Engineer: Let's start with the two sequences. The target is a DUF4435 domain-containing protein from Bacillales, possibly one domain of it.
Target: MEKNLSRDDKLRSKRTRGAVGFHKFALNYKPKQKKPYCFVEGEDNKYYLPRLIMICKTEPEFIRCNGKKGVMEAFQKIQKYNEYEEDSLLFFVDSDFDAPINNENIYETPCYSIENLYTSPRVFERILKSEFSLDETDTDFTNAMSFFNDKQNEFHDVIALLNAWIFSYKKYIDRTGEIIKLRLNELSFKEHLVAFSLEGITCKYNLEDIEKMLNIPNKVSNAEIMSNYQVINSNPNRGEIFRGKFELEFFRILLNKVVEDSNKKGGRRIFLNKKKVSLPLDANILTVLSSYAETPECLFEYIEKQWKKHPTPSAPTTSTA
Starting binder, 63 residues: MDYDDYFTREQWQKARLFIKAMKLFEKGIITEEQYEELEELFFDPDSTYEELKELFDKVMREN

Computed backbone of the complex, before any changes:
Amino acid sequence: MEKNLSRDDKLRSKRTRGAVGFHKFALNYKPKQKKPYCFVEGEDNKYYLPRLIMICKTEPEFIRCNGKKGVMEAFQKIQKYNEYEEDSLLFFVDSDFDAPINNENIYETPCYSIENLYTSPRVFERILKSEFSLDETDTDFTNAMSFFNDKQNEFHDVIALLNAWIFSYKKYIDRTGEIIKLRLNELSFKEHLVAFSLEGITCKYNLEDIEKMLNIPNKVSNAEIMSNYQVINSNPNRGEIFRGKFELEFFRILLNKVVEDSNKKGGRRIFLNKKKVSLPLDANILTVLSSYAETPECLFEYIEKQWKKHPTPSAPTTSTA
Amino acid sequence: MDYDDYFTREQWQKARLFIKAMKLFEKGIITEEQYEELEELFFDPDSTYEELKELFDKVMREN
Repeated sequence: MEKNLSRDDKLRSKRTRGAVGFHKFALNYKPKQKKPYCFVEGEDNKYYLPRLIMICKTEPEFIRCNGKKGVMEAFQKIQKYNEYEEDSLLFFVDSDFDAPINNENIYETPCYSIENLYTSPRVFERILKSEFSLDETDTDFTNAMSFFNDKQNEFHDVIALLNAWIFSYKKYIDRTGEIIKLRLNELSFKEHLVAFSLEGITCKYNLEDIEKMLNIPNKVSNAEIMSNYQVINSNPNRGEIFRGKFELEFFRILLNKVVEDSNKKGGRRIFLNKKKVSLPLDANILTVLSSYAETPECLFEYIEKQWKKHPTPSAPTTSTA
Repeated sequence: MDYDDYFTREQWQKARLFIKAMKLFEKGIITEEQYEELEELFFDPDSTYEELKELFDKVMREN
């Protein structure tokens, strides 16, 4: 039986919703080249890329899978084929508030998402040392760190209820199987959630307004949401468990305010001494701040494990005496 | 100053520059030969950031 379809036609006919990641992988697969094939949800490759090239010492191939479901579908489809068993395949997902996958071949962030790896006090400290040329002996360093910690704590107090709402709905969806899309990217941080000033942080939302804006039916009682609020808000590591996109937007706004204050001739609120700092964050913040972001031990170990499973073919060896 | 437990400042400087080269190659701004020179130098364990920067700047002048 001769072929009736071109390669492109075959791929289109096999392209159903949810198989995009595998098809992209198959189109770019080079069986004779040793390289890491890295399945990611979307823009998170900006975090992973520099770490992959430094660890693997070769250029990775990224496959954007359109979310966690897409990564998991690509993983499951690849499992059906023996021909990829000798390849270094890496699968990266954000934990979110989802139930753990617990599969050694899939990396789950140890925090809500990769954005949380950009927003810790440790990352802010690195930025002060590198971009502001400060160290621990400088009063401006101490003042800036205190300002950051105070404002982040205020922000966490404000955003905790929304995180509890998200957590509660994720649990509801998991428990019932009901199809509800939370469309959280439609929320505008500045317009709907938080007003930021150097004097303080003001809550702009209540849950009723969020539910109306996102057109979400009232499916979880206020009592359940408040029970979950007590749990997540008491966590000492709120900056790791709260939605990373909110944490990153707060961090971006805070950094812009800190840079603006440092450049003022007078009337500075954070810095005693003027600092000439330029740190453009409006576009591509994940790339701009990538070197400051945290690299968890578990990530380093996962990349090494998946890469080292399949050693590069070697030149002919010399016989030993 | 070291920013994490795994990578030095020079490693980060080199990686950032090489990632920029990767993007230029994807866009067709630099040739395959130019990219391969940059790649070979980047992955050379003895190369420095200064050497990579010098080559990168030369490549940019040629395009």
Where does the binder sit?

Analyst: On a patch built mostly from target helices. L49, P50, I53, M54, I55 and F300 give it a greasy character, R51, R122 and R126 add positive charge, and S290 and S291 are small and polar. Loop residues K57, T58, E59 and T295 complete it. The binder covers this with an N-terminal loop and two helices. Both the structures and the verdicts on binding here are computed; none of it is measured.

Engineer: The first mutant is Y3E/F42Y. In the starting design, Y3 in the binder's loop packs on the target's Y292, and F42 on helix 2 packs on the target's I53. What happens?

Analyst: The double mutant is predicted to boost binding, so it becomes the working design. E3 now forms a salt bridge with the target's R122, binder D4 gains one with R126, and Y42 still packs on I53. Acidic side chains facing arginines probably help, but the two mutations are not separated, so neither can claim the gain.

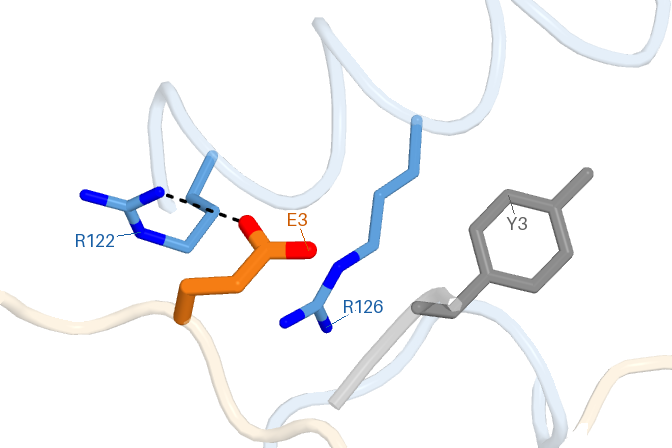
Close-up of Y3E near the target's R122 and R126, with the old side chain in gray, the new one in orange and the target's residues in blue. Only one of the repeated predictions is pictured each time, with dashes for its possible hydrogen bonds; a bond that most other predictions lack is treated as absent in the text.

Engineer: Next is Y6N. The binder's Y6, also in the loop, rests against the target's T295, E297 and F300. Does a smaller polar side chain serve there?

Analyst: Predicted affinity is far lower, and the working design stays as it is. The model no longer places the mutant with confidence, so there are no new contacts to read. Asparagine lacks the aromatic ring that lies against F300, which is a likely reason.

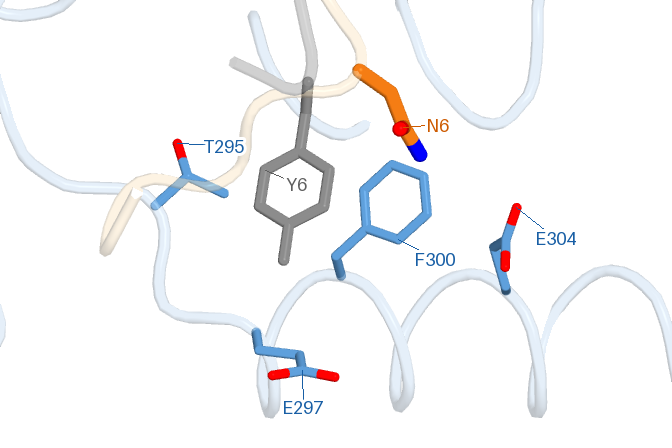
Close-up of Y6N with the target's T295, E297, F300 and E304.

Engineer: Now F18H, on helix 1. F18 packs on the target's I53. Can histidine, another ring, take over?

Analyst: This mutant is predicted to diminish binding severely, and it is set aside. Again no reliable placement emerges. Histidine is more polar than phenylalanine, probably a poor trade beside an isoleucine.

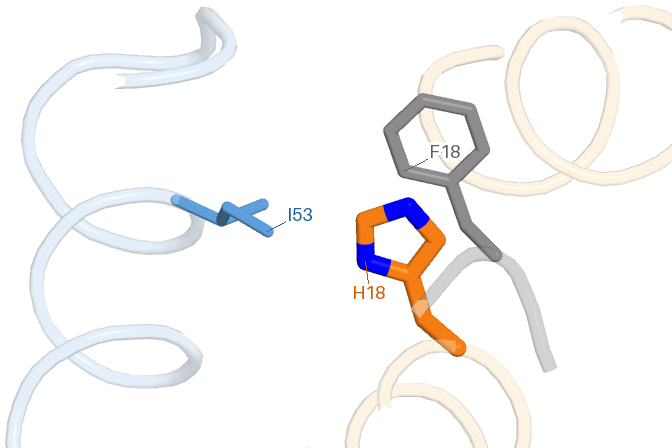
Close-up of F18H with the target's I53.

Engineer: What about D4Y? In the working design, the binder's D4 pairs with the target's R126, hydrogen-bonds to the backbone of T295 and packs against T295.

Analyst: Predicted affinity is lower, though the drop is not among the largest, and D4 is kept. Y4 packs on the target's Y292 instead, while the neighboring D5 picks up a salt bridge with R126. That replacement apparently does not make up for what D4 loses, perhaps because tyrosine carries no negative charge.

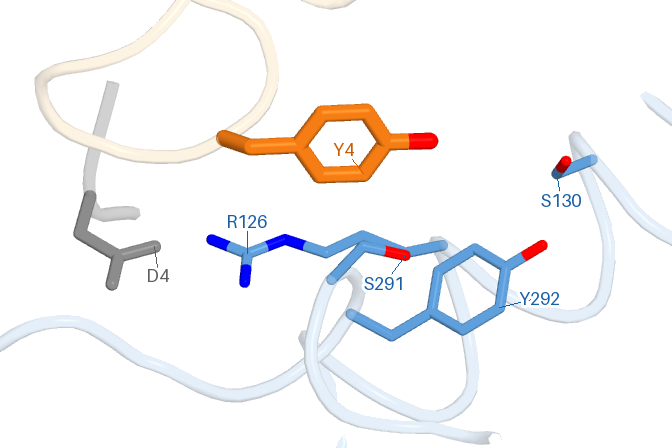
Close-up of D4Y with the target's R126, S130, S291 and Y292.

Engineer: Back to position 18 with F18L. The contact at stake is the same packing on the target's I53, but leucine stays hydrophobic.

Analyst: Even so, the model predicts a large loss of binding, and F18 remains. The pose is uncertain once more. Greasiness alone seems insufficient here; the size or aromaticity of phenylalanine may matter, though one contact with I53 hardly explains so big a drop.

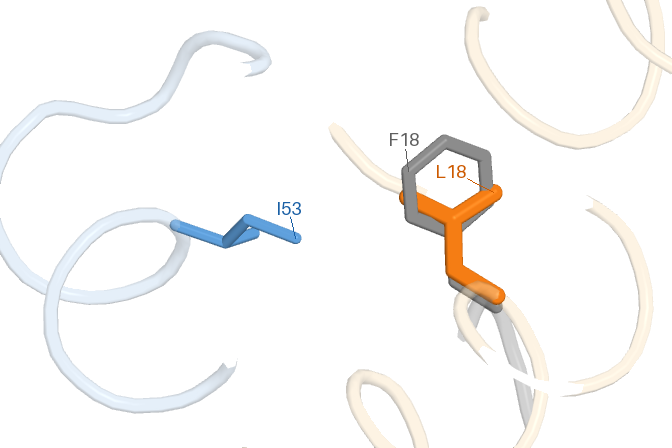
Close-up of F18L with the target's I53.

Engineer: The next mutant is F7Y/R9K. The binder's F7 packs on the target's R51, M54, I55 and F300, while R9 only grazes S130. Both mutations look mild. Are they?

Analyst: Not by prediction: affinity is much lower, and the working design is unchanged. Neither new residue has a trustworthy position. Tyrosine's added hydroxyl may sit badly among hydrophobic neighbors, but the pair is never split, so the blame can't be assigned.

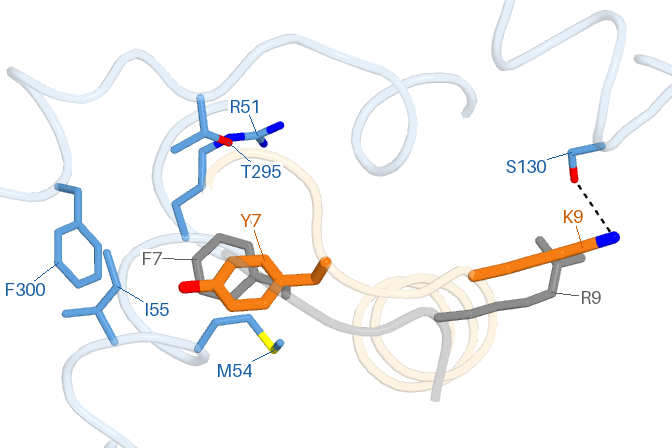
Close-up of F7Y/R9K with the target's R51, M54, I55, S130, T295 and F300.

Engineer: Then E39R, on helix 2. E39 sits near the target's E59, two negative charges close together. What does reversing the binder's charge do?

Analyst: It is predicted to boost binding by a wide margin, and R39 joins the working design. The arginine packs on E59 and forms a salt bridge with it. Replacing repulsion with attraction is the natural explanation. Elsewhere, the binder's M22 gains packing on I53, while F7 gives up its contact with R51.

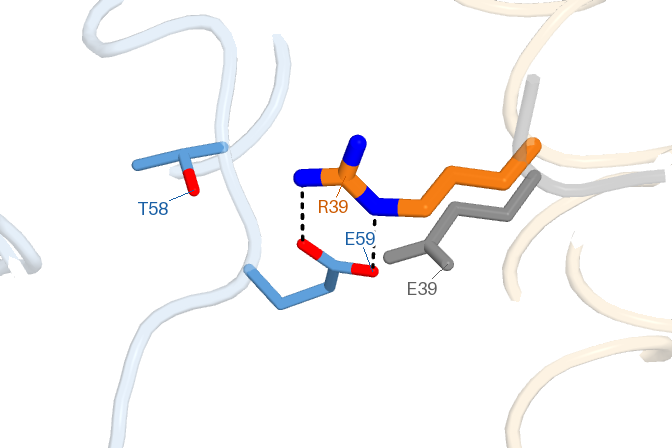
Close-up of E39R with the target's T58 and E59.

Engineer: A15V comes next. A15, on helix 1, touches only the target's M54. Is there room for a larger side chain?

Analyst: There seems to be. Predicted affinity is higher, and V15 is carried forward. Valine reaches P50 and I53 as well as M54, so the likely benefit is more hydrophobic surface against a hydrophobic patch. The binder's D4 also now packs on R122.

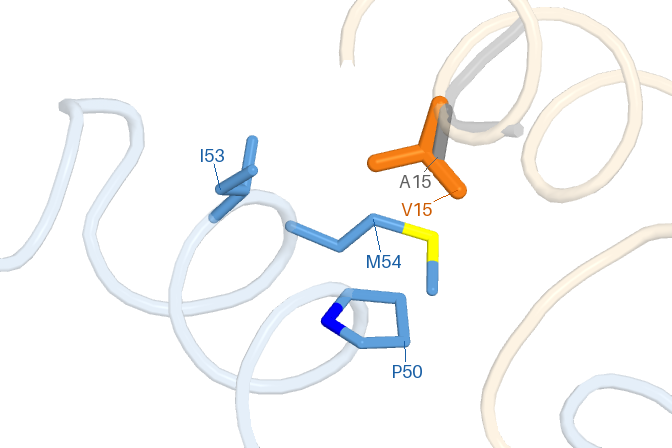
Close-up of A15V with the target's P50, I53 and M54.

Engineer: Now D2S/Q11E. The binder's D2 lightly touches the target's R122, and Q11 brushes M54.

Analyst: Predicted binding is about level, so neither mutation is adopted. S2 has no lasting contact with the target, and E11 still only brushes M54. Such marginal contacts probably leave little to gain or lose.

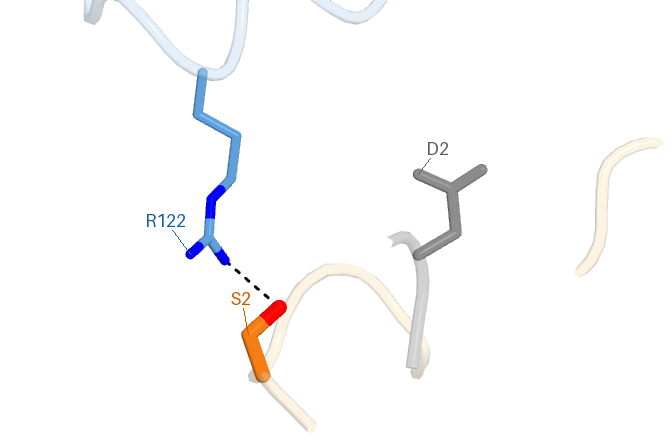
Close-up of D2S with the target's R122.

Engineer: How about L38I on helix 2? L38 has no steady contact with the target.

Analyst: The mutant is predicted to bind about as well as the working design, which stays. I38 has no steady contact either. Swapping one hydrophobic residue for another of equal size, away from the target, plausibly changes little.

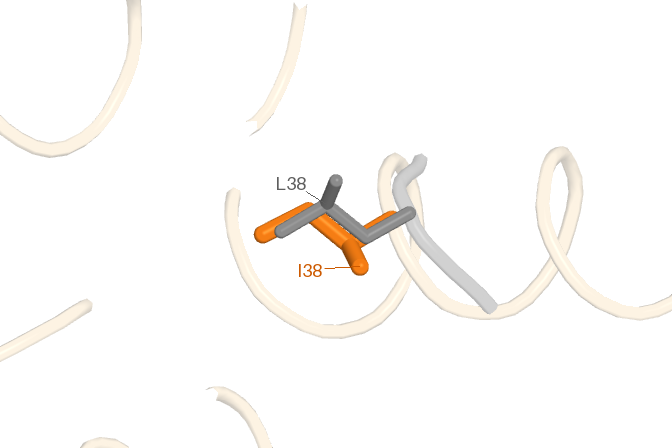
Close-up of L38I, where no target residue is close enough to be drawn.

Engineer: R16F is a more drastic change. The binder's R16, on helix 1, hydrogen-bonds to the target's S291.

Analyst: Yet predicted affinity barely moves, and R16 is retained. F16 packs on P50, S290 and S291, while D4 loses its packing and salt bridge with R122. New hydrophobic contact may offset the lost polar ones.

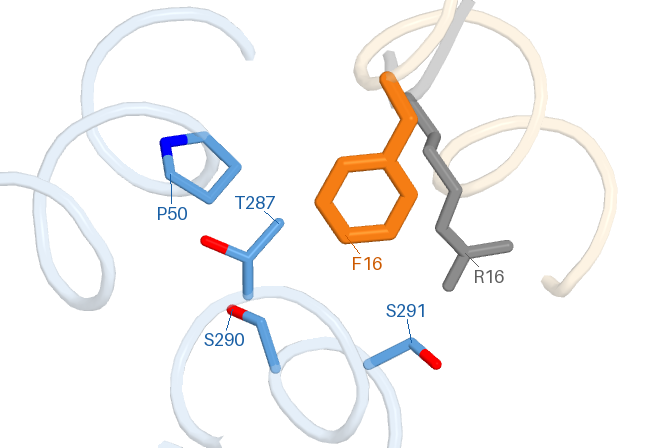
Close-up of R16F with the target's P50, T287, S290 and S291.

Engineer: What of E36Q/E40A? Both glutamates are on helix 2, without steady target contacts. Does removing two negative charges matter?

Analyst: Not noticeably: the prediction is a tie, and the working design stands. Q36 and A40 make no steady contacts either, which fits positions that lie off the interface.

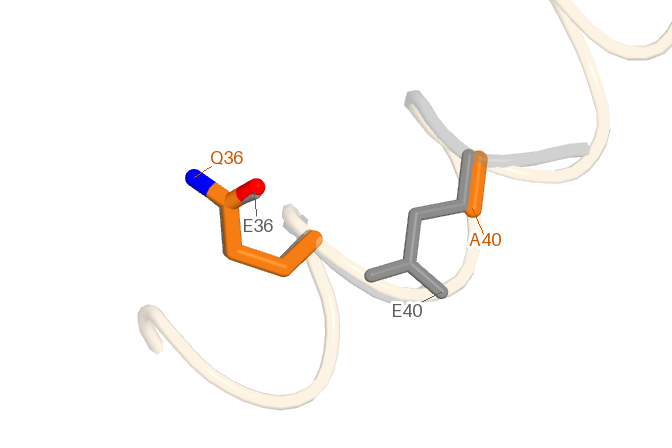
Close-up of E36Q/E40A, where no target residue is close enough to be drawn.

Engineer: Q11E now appears alone. As before, Q11 barely reaches the target's M54. Does the single mutant tell us more?

Analyst: It is predicted to neither boost nor diminish binding, so Q11 stays. E11 has the same faint contact with M54, and a charge at this edge seems to be tolerated.

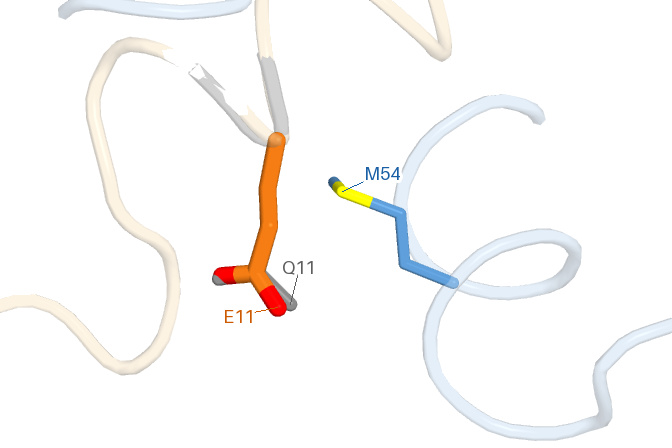
Close-up of Q11E with the target's M54.

Engineer: Next, W12T. The binder's W12, on helix 1, spans the target's P50, R51, M54, S290 and S291. How much rests on it?

Analyst: A great deal, by prediction: affinity falls sharply, and W12 is kept. T12 touches only S291. Threonine is too small to cover the same surface, the likeliest cause. D4's packing on R122 and R39's hydrogen bond to T58 disappear too.

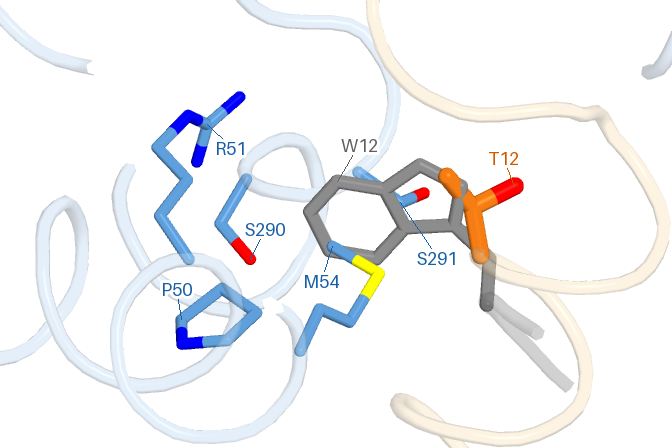
Close-up of W12T with the target's P50, R51, M54, S290 and S291.

Engineer: And M1F? M1, at the start of the loop, has no steady target contact. Can an aromatic ring find one?

Analyst: Only a glancing one, with the target's R126. Predicted binding is essentially unchanged, and M1 stays. D4's packing on R122 is lost, and the new touch is probably too slight to matter.

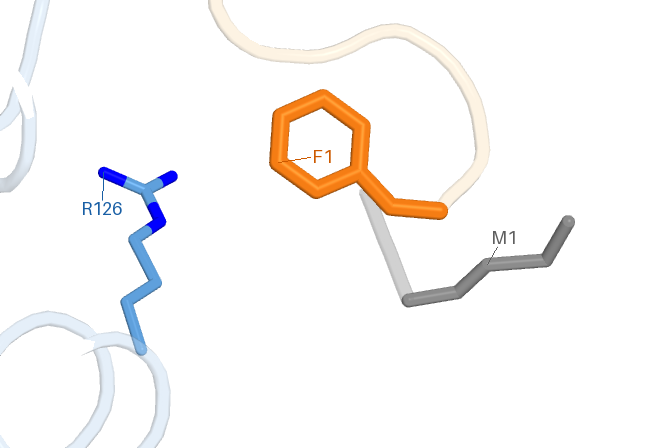
Close-up of M1F with the target's R126.

Engineer: Consider D5N. The binder's D5 lightly touches the target's R122 and R126. Is its charge needed?

Analyst: Apparently not: predicted affinity holds steady, and the working design is not altered. N5 has no steady contact, and D4 loses both its packing and its salt bridge with R122. The contacts alone don't explain why that costs nothing.

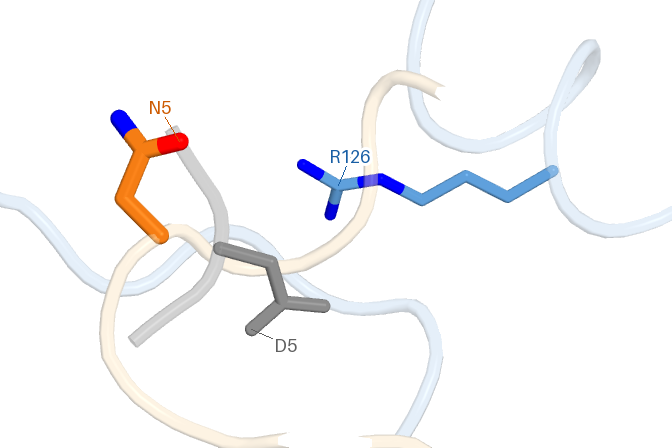
Close-up of D5N with the target's R126.

Engineer: Which design stands at the end?

Analyst: The one carrying Y3E/F42Y, E39R and A15V, with predicted affinity far higher than the start.
Final binder: MDEDDYFTREQWQKVRLFIKAMKLFEKGIITEEQYEELRELYFDPDSTYEELKELFDKVMREN

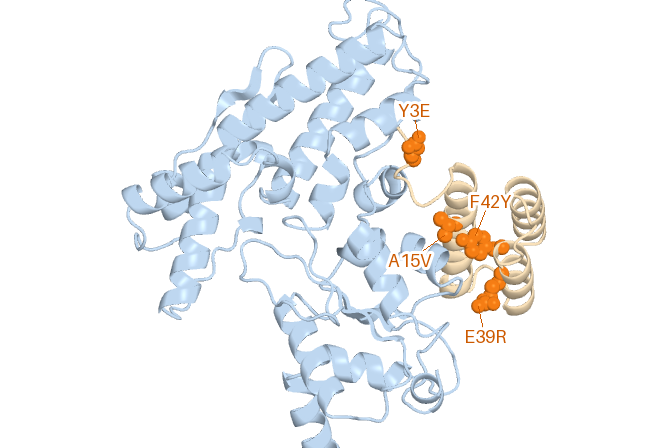
The whole final complex, with the target in pale blue, the binder in pale orange and the side chains that differ from the start as orange spheres.

Engineer: So what does this target want from a binder?

Analyst: The predictions favor a hydrophobic, largely aromatic core. W12 should stay large to cover P50, R51, M54 and the two serines, and F18 should stay phenylalanine, since both histidine and leucine fare badly. Y6 needs more than a small polar side chain. F7 is best left alone, though its only test is tied to R9K. At position 15, valine suits the P50, I53 and M54 patch better than alanine.

Charge matters at the edges. Facing the target's E59, position 39 wants a positive side chain, not a negative one. Near R122 and R126, aspartate at position 4 is favored over tyrosine, but its link to R122 can vanish without a predicted cost. E3 is less certain: it arrives together with F42Y, and its salt bridge with R122 is absent from the final interface.

Position 16 accepts either arginine or phenylalanine. The changes tried at positions 1, 2, 5, 11, 36, 38 and 40 make little predicted difference, so effort is better spent elsewhere. The main things to avoid are shrinking the aromatic core or placing negative charge beside E59.